# Minibinder variants against a Lactobacillus SRPBCC family protein

The target is an SRPBCC family protein from an unclassified Lactobacillus.

Target sequence: MEQKIFTNVRLVNQNQEQVQRFLLQPQSILKWVPEIRITEQSSDQFVIERTTEAPNKREQIKIISDNDQVTYVSTQGKIAYQVEFQLSKQSGKTLIKESLYLADQAAGKLPLKLLKPIAKHAFNLNLNNLAQVLEAQS

Starting binder sequence: MIFIIRSPDATIIFDVDDDDDDDDVVVTLRIRMGDKKFVYVINDDDDDSDDALSQSLILFVLKLIVDNFQ

Here is the predicted structure of the unmutated complex.
């Protein structure tokens, strides 16, 4: 069973179809997440490696799409997690709700009161990069 | 609430202030690296906060937390 750790929200000046299409392409992650490289890739899975120190130096990400939702499922790193991007249309723009989930077993071993605000901030910085890249494609 | 992580290269003191029920969590990081001291503030309810904490430093801090409490 998985526990939601935090949610970040960003309104992006781009239509929802383009946002979803961008997130479904593995190579897109290189455009908005800094200091990574892709070392393996298939149609719906890819392996990234961090070029700097990080909790997960290497991890495999599987992309799952369902209706207006894109989920990145990360495994094979020190910390397994899921990032859910829930998309909705607002006045010609797209509202992105980015939620991080951990398995209950993993969450129980971590100091979540410390980890949550720091991880939330890190993901929000990347979400802002995502928004900037998406808006530049208009 | 205070958390301390010590390593040969650095000491990091985390001060987590969660005394407001409206998700107004503030984390103050005090980092000592040799003779150098740094202070950073992370506020998770401020959507335009840029407290000069670089992405690489945040990821390094997260790595230290994970490694220390795994």
């Amino acid at each position: 069973m998985e526990q939601k750790i935090f949610t970040n929200v960003r309104l992006v000046n781009q239509n929802q179809e383009q946002v979803q299409r961008f997130l479904l392409q593995p190579q897109s992650i290189l455009k908005w997440v800094p200091e990574i490289r892709i070392t393996e890739q298939s149609s719906d899975q890819f392996v990234i490696e961090r070029t700097t120190e990080a909790p997960n130096k290497r991890e495999q990400i599987k992309i799952i799409s369902d209706n207006d939702q894109v989920t990145y499922v990360s495994t094979q790193g020190k910390i397994a997690y899921q990032v859910e991007f829930q998309l909705s249309k607002q006045s010609g723009k797209t509202l992105i709700k980015e939620s991080l989930y951990l398995a209950d077993q993993a969450a129980g071993k971590l100091p979540l009161k410390l980890l949550k605000p720091i991880a939330k901030h890190a993901f929000n910085l990347n979400l802002n990069n995502l928004a900037q890249v998406l808006e530049a494609q208009s | 609430m205070i958390f301390i992580i010590r390593s040969p290269d650095a000491t990091i003191i985390f001060d987590v202030d969660d005394d407001d029920d409206d998700d107004d969590v503030v984390v103050t990081l005090r980092i000592r690296m040799g003779d150098k001291k740094f202070v950073y503030v992370i506020n998770d309810d401020d959507d335009d906060s840029d407290d000069a904490l670089s992405q690489s430093l945040i990821l390094f801090v997260l790595k230290l937390i994970v490694d220390n409490f795994q």

All structures and outcomes here come from a computational model and, though plausible, have not been checked by measurement.

## The loop before the binder's helix

With Leu53→Ile, predicted binding is stronger. The leucine only grazes target Leu125, while the isoleucine lightly touches both Leu125 and His121. Binder Ile58 gains packing against target Ile118, although binder Ile42 loses that contact and Val16 leaves target Leu114. The β-branched side chain may help seat the nearby helix, but these shifts give no clear cause. This variant becomes the current lead.

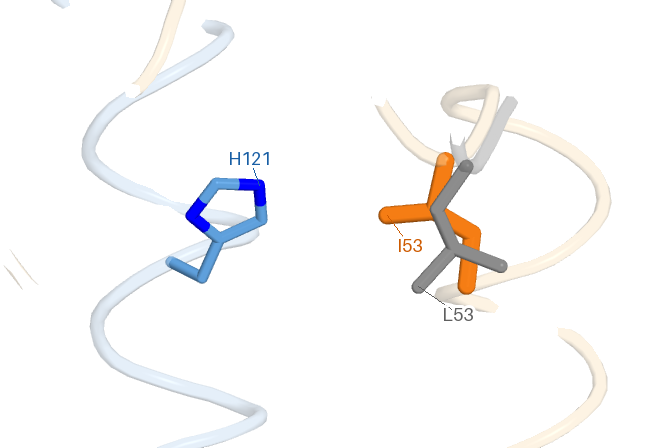
Leu53→Ile beside target His121, with the old side chain in gray, the new one in orange and target residues in blue. The close-ups each come from a single predicted structure, whose polar contacts are dashed; the text counts only contacts that most of the models share.

Predicted affinity increases with Ile12→Ala/Asp47→Asn/Ser49→Val. Positions 12 and 47 have no stable contact with the target before or after, and Val49 brushes target Asn128, which the serine did not. Binder Val16 returns to target Leu114, and the backbone of binder Asp44 gains a hydrogen bond to target Lys120. The benefit may be indirect and cannot be assigned to one mutation. All three join Ile53 in the current lead.

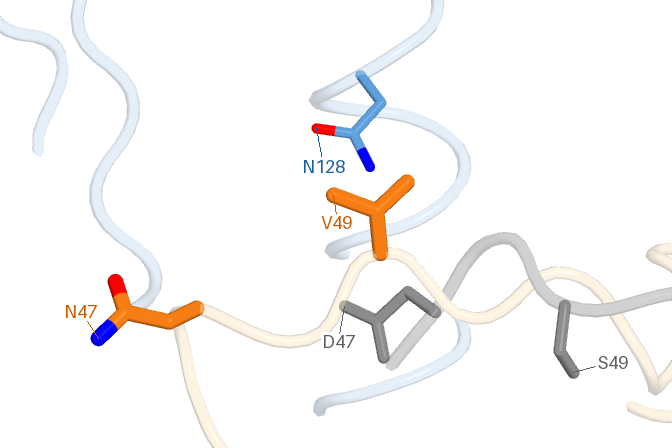
Asp47→Asn and Ser49→Val with target Asn128, the old binder overlaid on the new pose.

## The binder's sheet, loops and helix

Phe3→Tyr/Val25→Thr/Gln70→Leu is predicted to be severely damaging. In the current lead, Phe3 lies against target Leu114, Val25 against Pro117 and Gln70 against Leu110. The mutations add hydroxyls at two nonpolar contacts and make the C-terminal residue hydrophobic. The model cannot place this variant reliably, so there are no new contacts to show which change matters, and it is set aside.

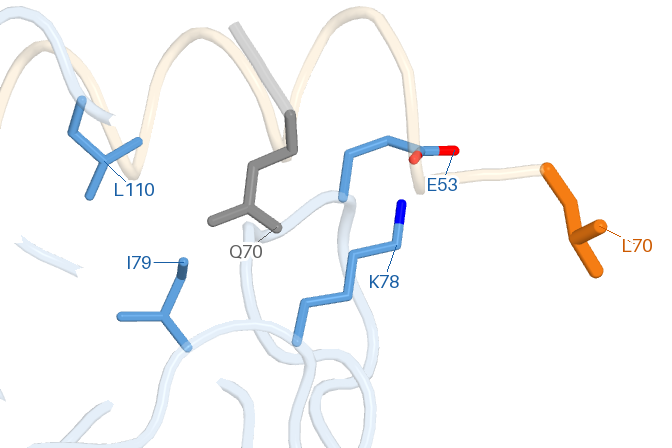
Gln70→Leu near target Lys78, Ile79 and Leu110, with the variant overlaid on the earlier design's pose.

For Gly34→Asp/Leu59→Gln/Gln70→Leu, predicted binding is far weaker, and the binding mode is again uncertain. Gly34 is a loop residue with no lasting target contact, while Leu59 rests on target Ala54. Losing a flexible glycine or a nonpolar contact could matter, but suspicion falls on Gln70→Leu, which this variant shares with the previous one. The current lead stands.

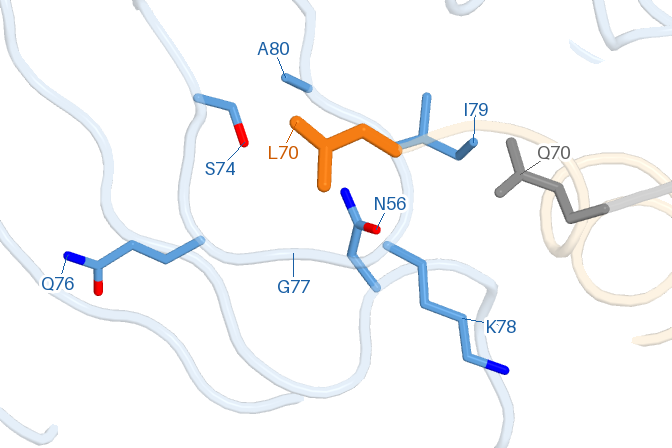
Gln70→Leu with target Gln76, Lys78 and Ile79, the variant superimposed on the earlier design's pose.

Phe3→Ile/Val16→Arg/Asp44→Tyr is computed to be highly unfavorable. Ile3 still meets target Leu114, but Arg16 abandons it to lie along target Lys113 and hydrogen-bond to its backbone. Tyr44 spreads over target Phe6, Lys116, Pro117 and Lys120, keeping the backbone hydrogen bond but giving up the aspartate's salt bridge to Lys120. Binder Met1 and Ile58 also lose contacts with target Lys113 and Ile118, respectively. New contacts here and elsewhere apparently cannot offset the lost charge pair and nonpolar packing, and the variant is dropped.

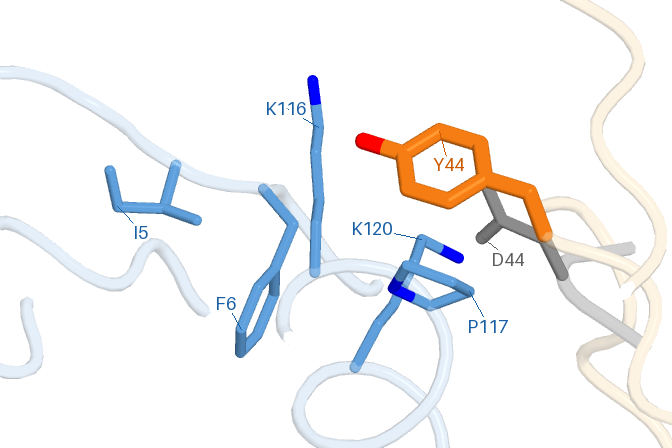
Asp44→Tyr among target Phe6, Lys116, Pro117 and Lys120.

The predicted effect of Ile42→Leu/Leu59→Ile/Lys63→Ile is strongly negative, with no dependable pose. In the current lead, which is retained, Ile42 sits on target Ile118 and His121, and Leu59 on Ala54. Binder Lys63 runs along the target's Glu53–Pro55 loop and forms a salt bridge with Glu53. Isoleucine cannot form that bridge, a plausible cost, though the two changes in branching may also contribute.

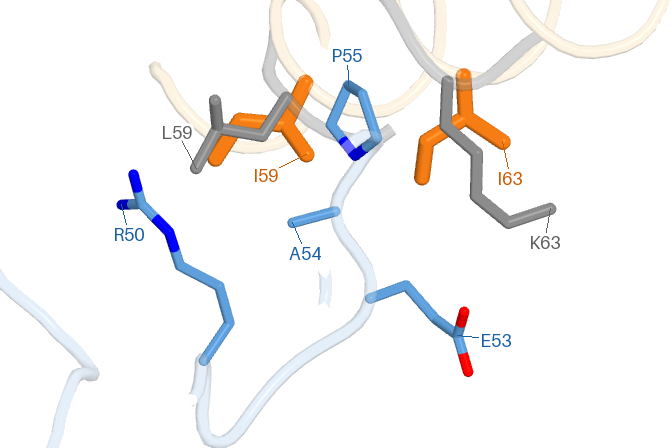
Lys63→Ile and Leu59→Ile by target Arg50, Glu53, Ala54 and Pro55.

## The rim of the interface

Val25→Thr alone is predicted to be tolerated, with essentially no change. Threonine has nearly the shape of valine and keeps the contact with target Pro117, so this loop position seems able to accommodate a hydroxyl. With no gain, the mutation is not adopted.

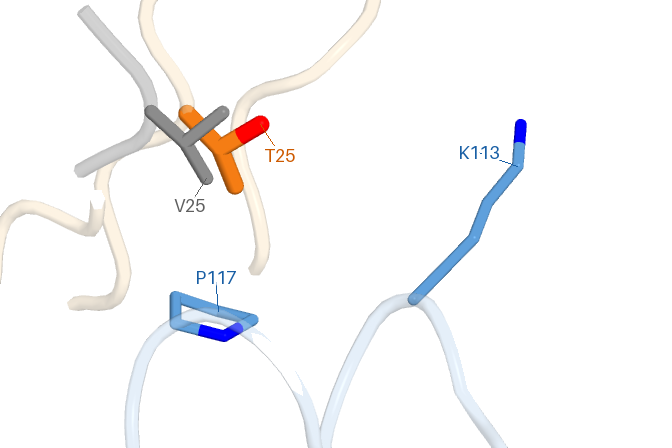
Val25→Thr near target Lys113 and Pro117.

Predicted affinity decreases sharply with Gln70→Leu alone, and the model finds no trustworthy placement for the binder. This mutation is therefore enough to account for both earlier variants that carried it. The glutamine rests against target Leu110, which might seem a natural partner for leucine, so the contacts do not explain the result. One possibility is that a bulky hydrophobic terminus encourages competing poses. Gln70 stays.

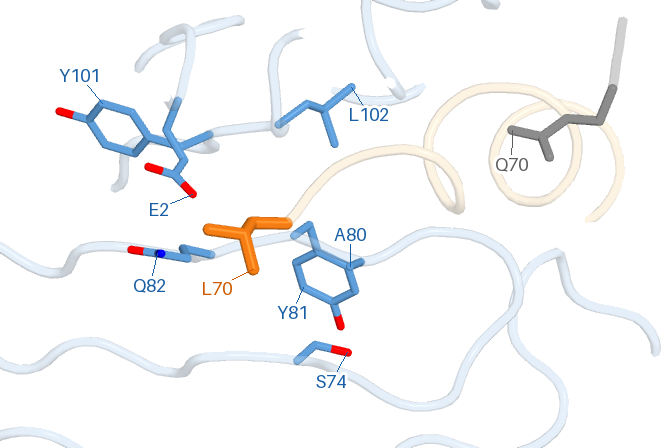
Gln70→Leu with target Ala80, Tyr81, Gln82 and Tyr101, the variant overlaid on the earlier design's pose.

Phe3→Tyr leaves predicted binding about the same. Tyrosine covers target Leu114 as phenylalanine does, suggesting that there is room for a hydroxyl at the tip of the ring. The current lead keeps Phe3.

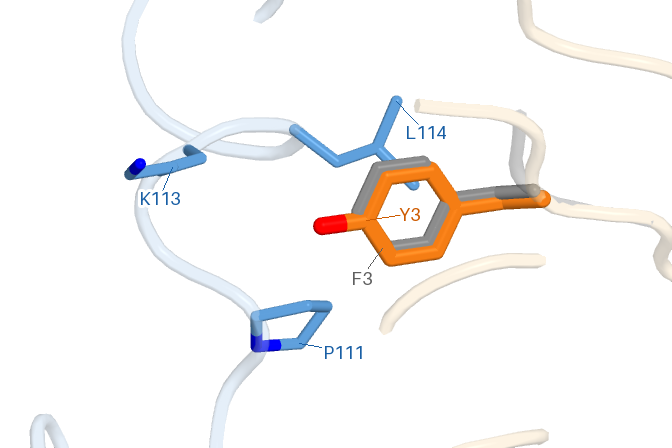
Phe3→Tyr beside target Pro111, Lys113 and Leu114.

The predicted effect of Ser56→Lys is neutral. The serine skims target Glu35, Thr52 and Glu53, whereas the lysine settles on Thr52, and binder Gln70 gains a contact with target Lys78. No salt bridge forms with either glutamate, which may be why the added charge brings no benefit. The mutation is not carried forward.

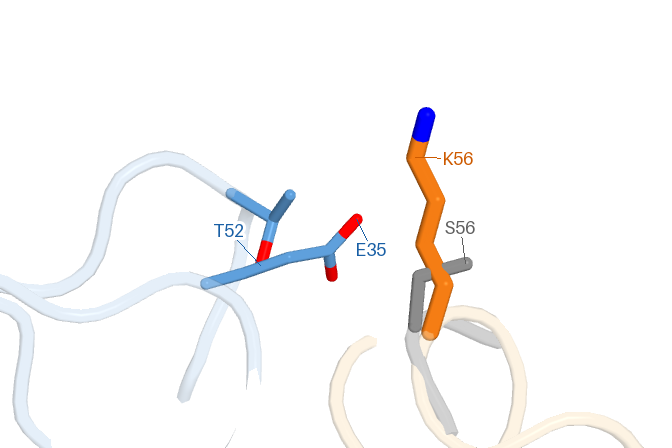
Ser56→Lys near target Glu35 and Thr52.

## Around target Leu114, Ile118 and Lys120

Predicted binding is much weaker for Phe14→Tyr/Asp44→Arg/Ile65→Val. Tyr14 retains contact with target Leu114 and Ile118, and Val65 with Pro111 and Leu114. Arg44, however, only grazes target Lys120 and His121, losing both the salt bridge and the backbone hydrogen bond. Setting a positive charge beside a lysine is the most visible problem, but a hydroxyl in a nonpolar patch and a smaller residue at 65 could also cost. The variant is discarded.

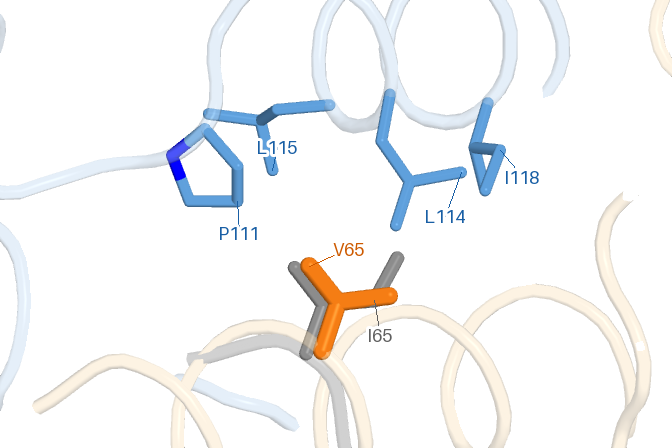
Ile65→Val facing target Pro111, Leu114, Leu115 and Ile118.

Asp44→Asn/Asp46→Pro/Leu62→His is predicted to be very damaging, and its pose is unresolved. Asn44 lacks the charge that pairs with target Lys120, while Pro46 constrains a loop position that had no persistent target contact. His62 puts a polar ring where leucine fits among target Pro55, Ile118 and Ala119. Any of these could be responsible, and none is kept.

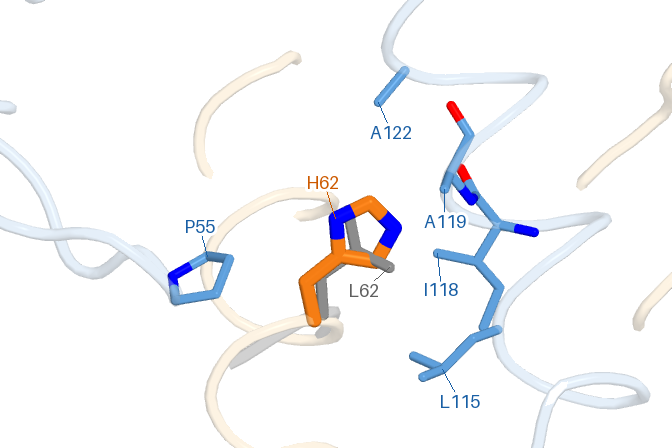
Leu62→His among target Pro55, Leu115, Ile118, Ala119 and Ala122.

With Val49→Asp/Ile58→Ser/Ile65→Tyr, predicted affinity decreases steeply. Asp49 loses the light touch on target Asn128. Ser58 reaches only target Ala122, where isoleucine also covered Ile118 and His121. Tyr65 extends its packing to target Leu110 and Leu115 and hydrogen-bonds to the backbone of Pro111, but binder Met1 and Val16 lose hold of target Lys113 and Leu114. Despite other gains, the serine may leave a gap while the tyrosine crowds the sheet away. The current lead is unchanged.

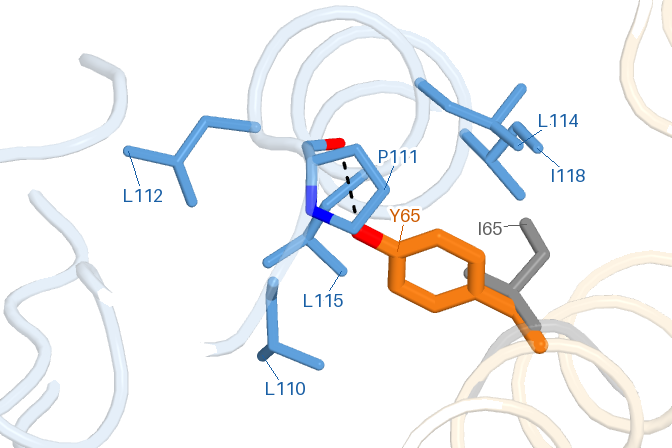
Ile65→Tyr with target Leu110, Pro111, Leu114 and Leu115.

Ile53→Val/Leu62→Ile/Asp67→Pro is computed to be very unfavorable, and the model cannot settle on a complex. Val53 shortens a side chain that lightly touched target His121 and Leu125, and Ile62 reshapes the one nestled against Pro55, Ile118 and Ala119. Pro67 removes the salt bridge to target Lys78 and, lacking a backbone NH, probably disrupts the end of the binder's helix. These effects cannot be separated, and the variant is rejected.

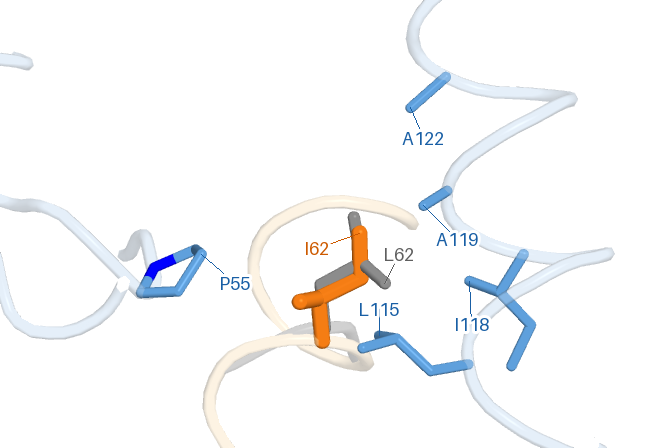
Leu62→Ile facing target Pro55, Ile118, Ala119 and Ala122.

The single mutation Phe14→Leu has a large negative predicted effect. Phenylalanine spans target Leu114 and Ile118, but leucine reaches only Leu114. Binder Asp44 also loses its packing on target Lys120, while binder Asp51 gains packing and a hydrogen bond with target His121. Hydrophobicity alone seems insufficient here, and the ring's reach probably matters. Phe14 remains in the current lead.

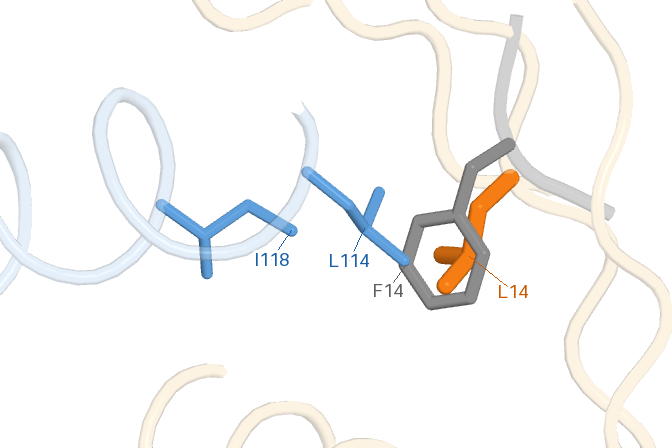
Phe14→Leu beside target Leu114 and Ile118.

## The helix along the target's Glu53–Pro55 loop

Gly34→Lys/Leu59→Gln/Gln70→Ala is predicted to be tolerated, with no clear gain or loss. Lys34, like the glycine, makes no sustained target contact, and Gln59 takes over the leucine's contact with target Ala54. Ala70 just brushes target Lys78, Ile79 and Leu110. Glutamine thus appears dispensable at position 70, which suggests that the earlier trouble came from adding leucine. The variant does not replace the current lead.

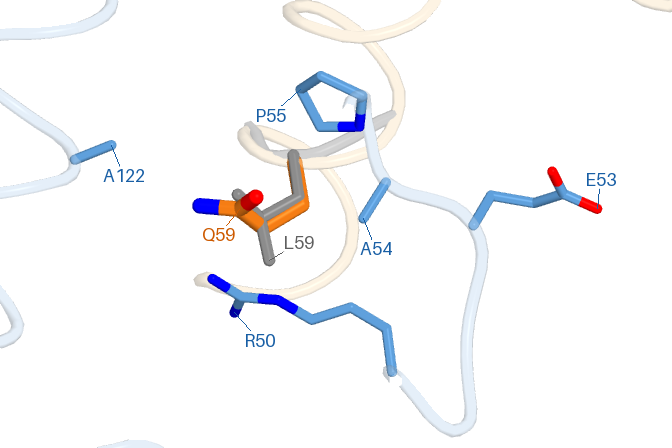
Leu59→Gln near target Arg50, Glu53, Ala54 and Pro55.

On its own, Leu59→Gln leaves predicted affinity essentially unchanged. Glutamine still lies against target Ala54, presumably through its methylene groups, so this contact does not seem to require a fully nonpolar side chain. Leu59 is retained.

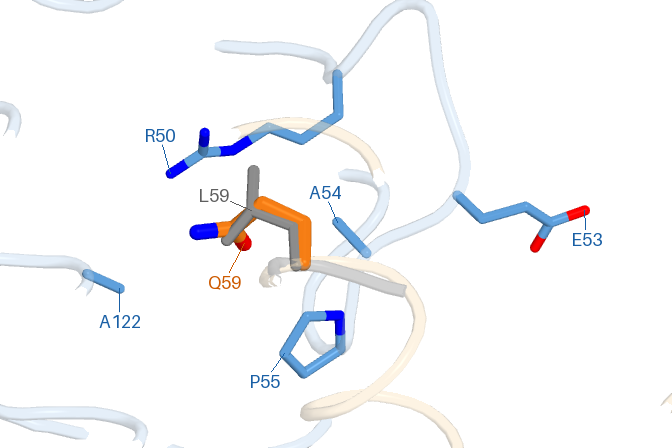
Leu59→Gln alone, with target Glu53, Ala54, Pro55 and Ala122.

Predicted binding also holds level with Val25→Ile/Asp50→Asn/Leu59→Gln. Ile25 stays on target Pro117 and Gln59 on Ala54, while position 50 has no stable target contact as either residue. Binder Asp18 picks up packing against target Lys113 without evident benefit. Position 25 appears to accept several β-branched residues equally well, and the current lead stays in place.

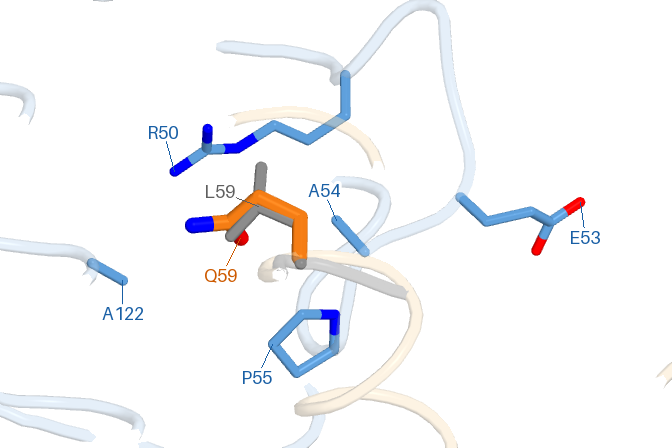
Leu59→Gln in the triple variant, beside target Arg50, Glu53 and Ala54.

Gln55→Met/Val61→Phe/Lys63→Leu makes predicted binding far weaker. Met55 keeps target Leu125 but trades Pro34 for Ala122. Phe61 loses the valine's contact with target Ile118 and finds no replacement. Leu63 keeps target Ala54 and Pro55 and reaches Lys78, but forfeits Glu53 and its salt bridge. Binder Ile58 and Phe60 also lose target Ile118 and Glu53, respectively. The missing charge pair and poorer coverage of Ile118 are both likely contributors, and the variant is not kept.

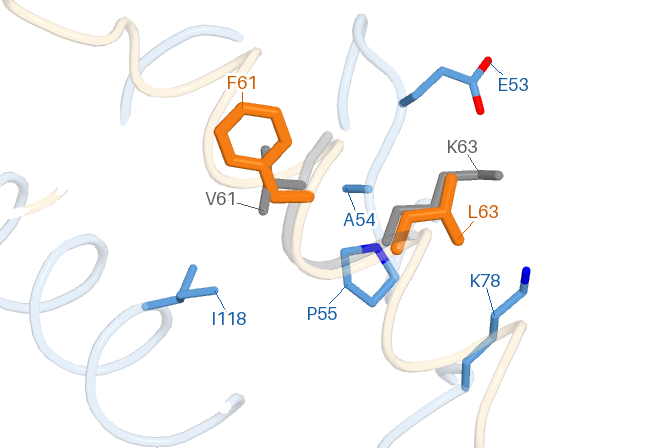
Lys63→Leu and Val61→Phe with target Glu53, Ala54, Pro55, Lys78 and Ile118.

## The resulting interface

The best design overall is Ile12→Ala/Asp47→Asn/Ser49→Val/Leu53→Ile. Its predicted binding is stronger than that of the starting binder, and its interface is modelled with confidence.

Final binder sequence: MIFIIRSPDATAIFDVDDDDDDDDVVVTLRIRMGDKKFVYVINDDDNDVDDAISQSLILFVLKLIVDNFQ

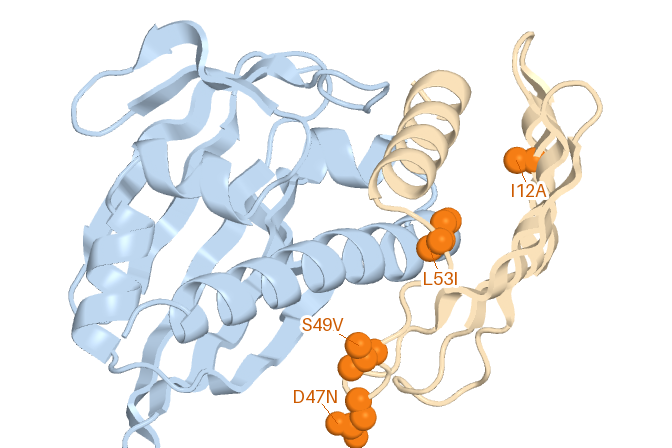
The whole final complex, with the target in pale blue, the binder in pale orange and side chains that differ from the start as orange spheres.

The predictions favor a binder that covers the target's nonpolar stretch of Pro111, Leu114, Pro117 and Ile118 with closely fitting side chains. From the sheet, Phe14 bridges Leu114 and Ile118, supported by binder Phe3, Val16, Val27 and Ile42. From the helix, Ile58, Val61 and Leu62 gather around target Ile118, while Ile65 and Phe69 cover target Pro111. The case for phenylalanine at 14 rests on a single mutation, whereas the preference for aliphatic residues at 58, 61, 62 and 65 is inferred from combined variants.

Around this patch, the predictions favor complementary charges: binder Asp44 with target Lys120, Lys63 with Glu53, and Asp67 with Lys78. Binder Asp18 also pairs with target Lys113. Every variant that replaces Asp44, Lys63 or Asp67 is computed to be much less favorable, though each carries other mutations too.

The predicted gains come from outside the central contacts, from isoleucine at 53 and from Ala12, Asn47 and Val49 as a group. The rim is more permissive, accepting tyrosine at 3, threonine or isoleucine at 25, lysine at 56, glutamine at 59 and alanine at 70 without improvement. The predictions argue against leucine at 14 or 70 and, less directly, against proline in the helix, polar or oversized residues near target Leu114 and Ile118, and trading a salt bridge for extra packing.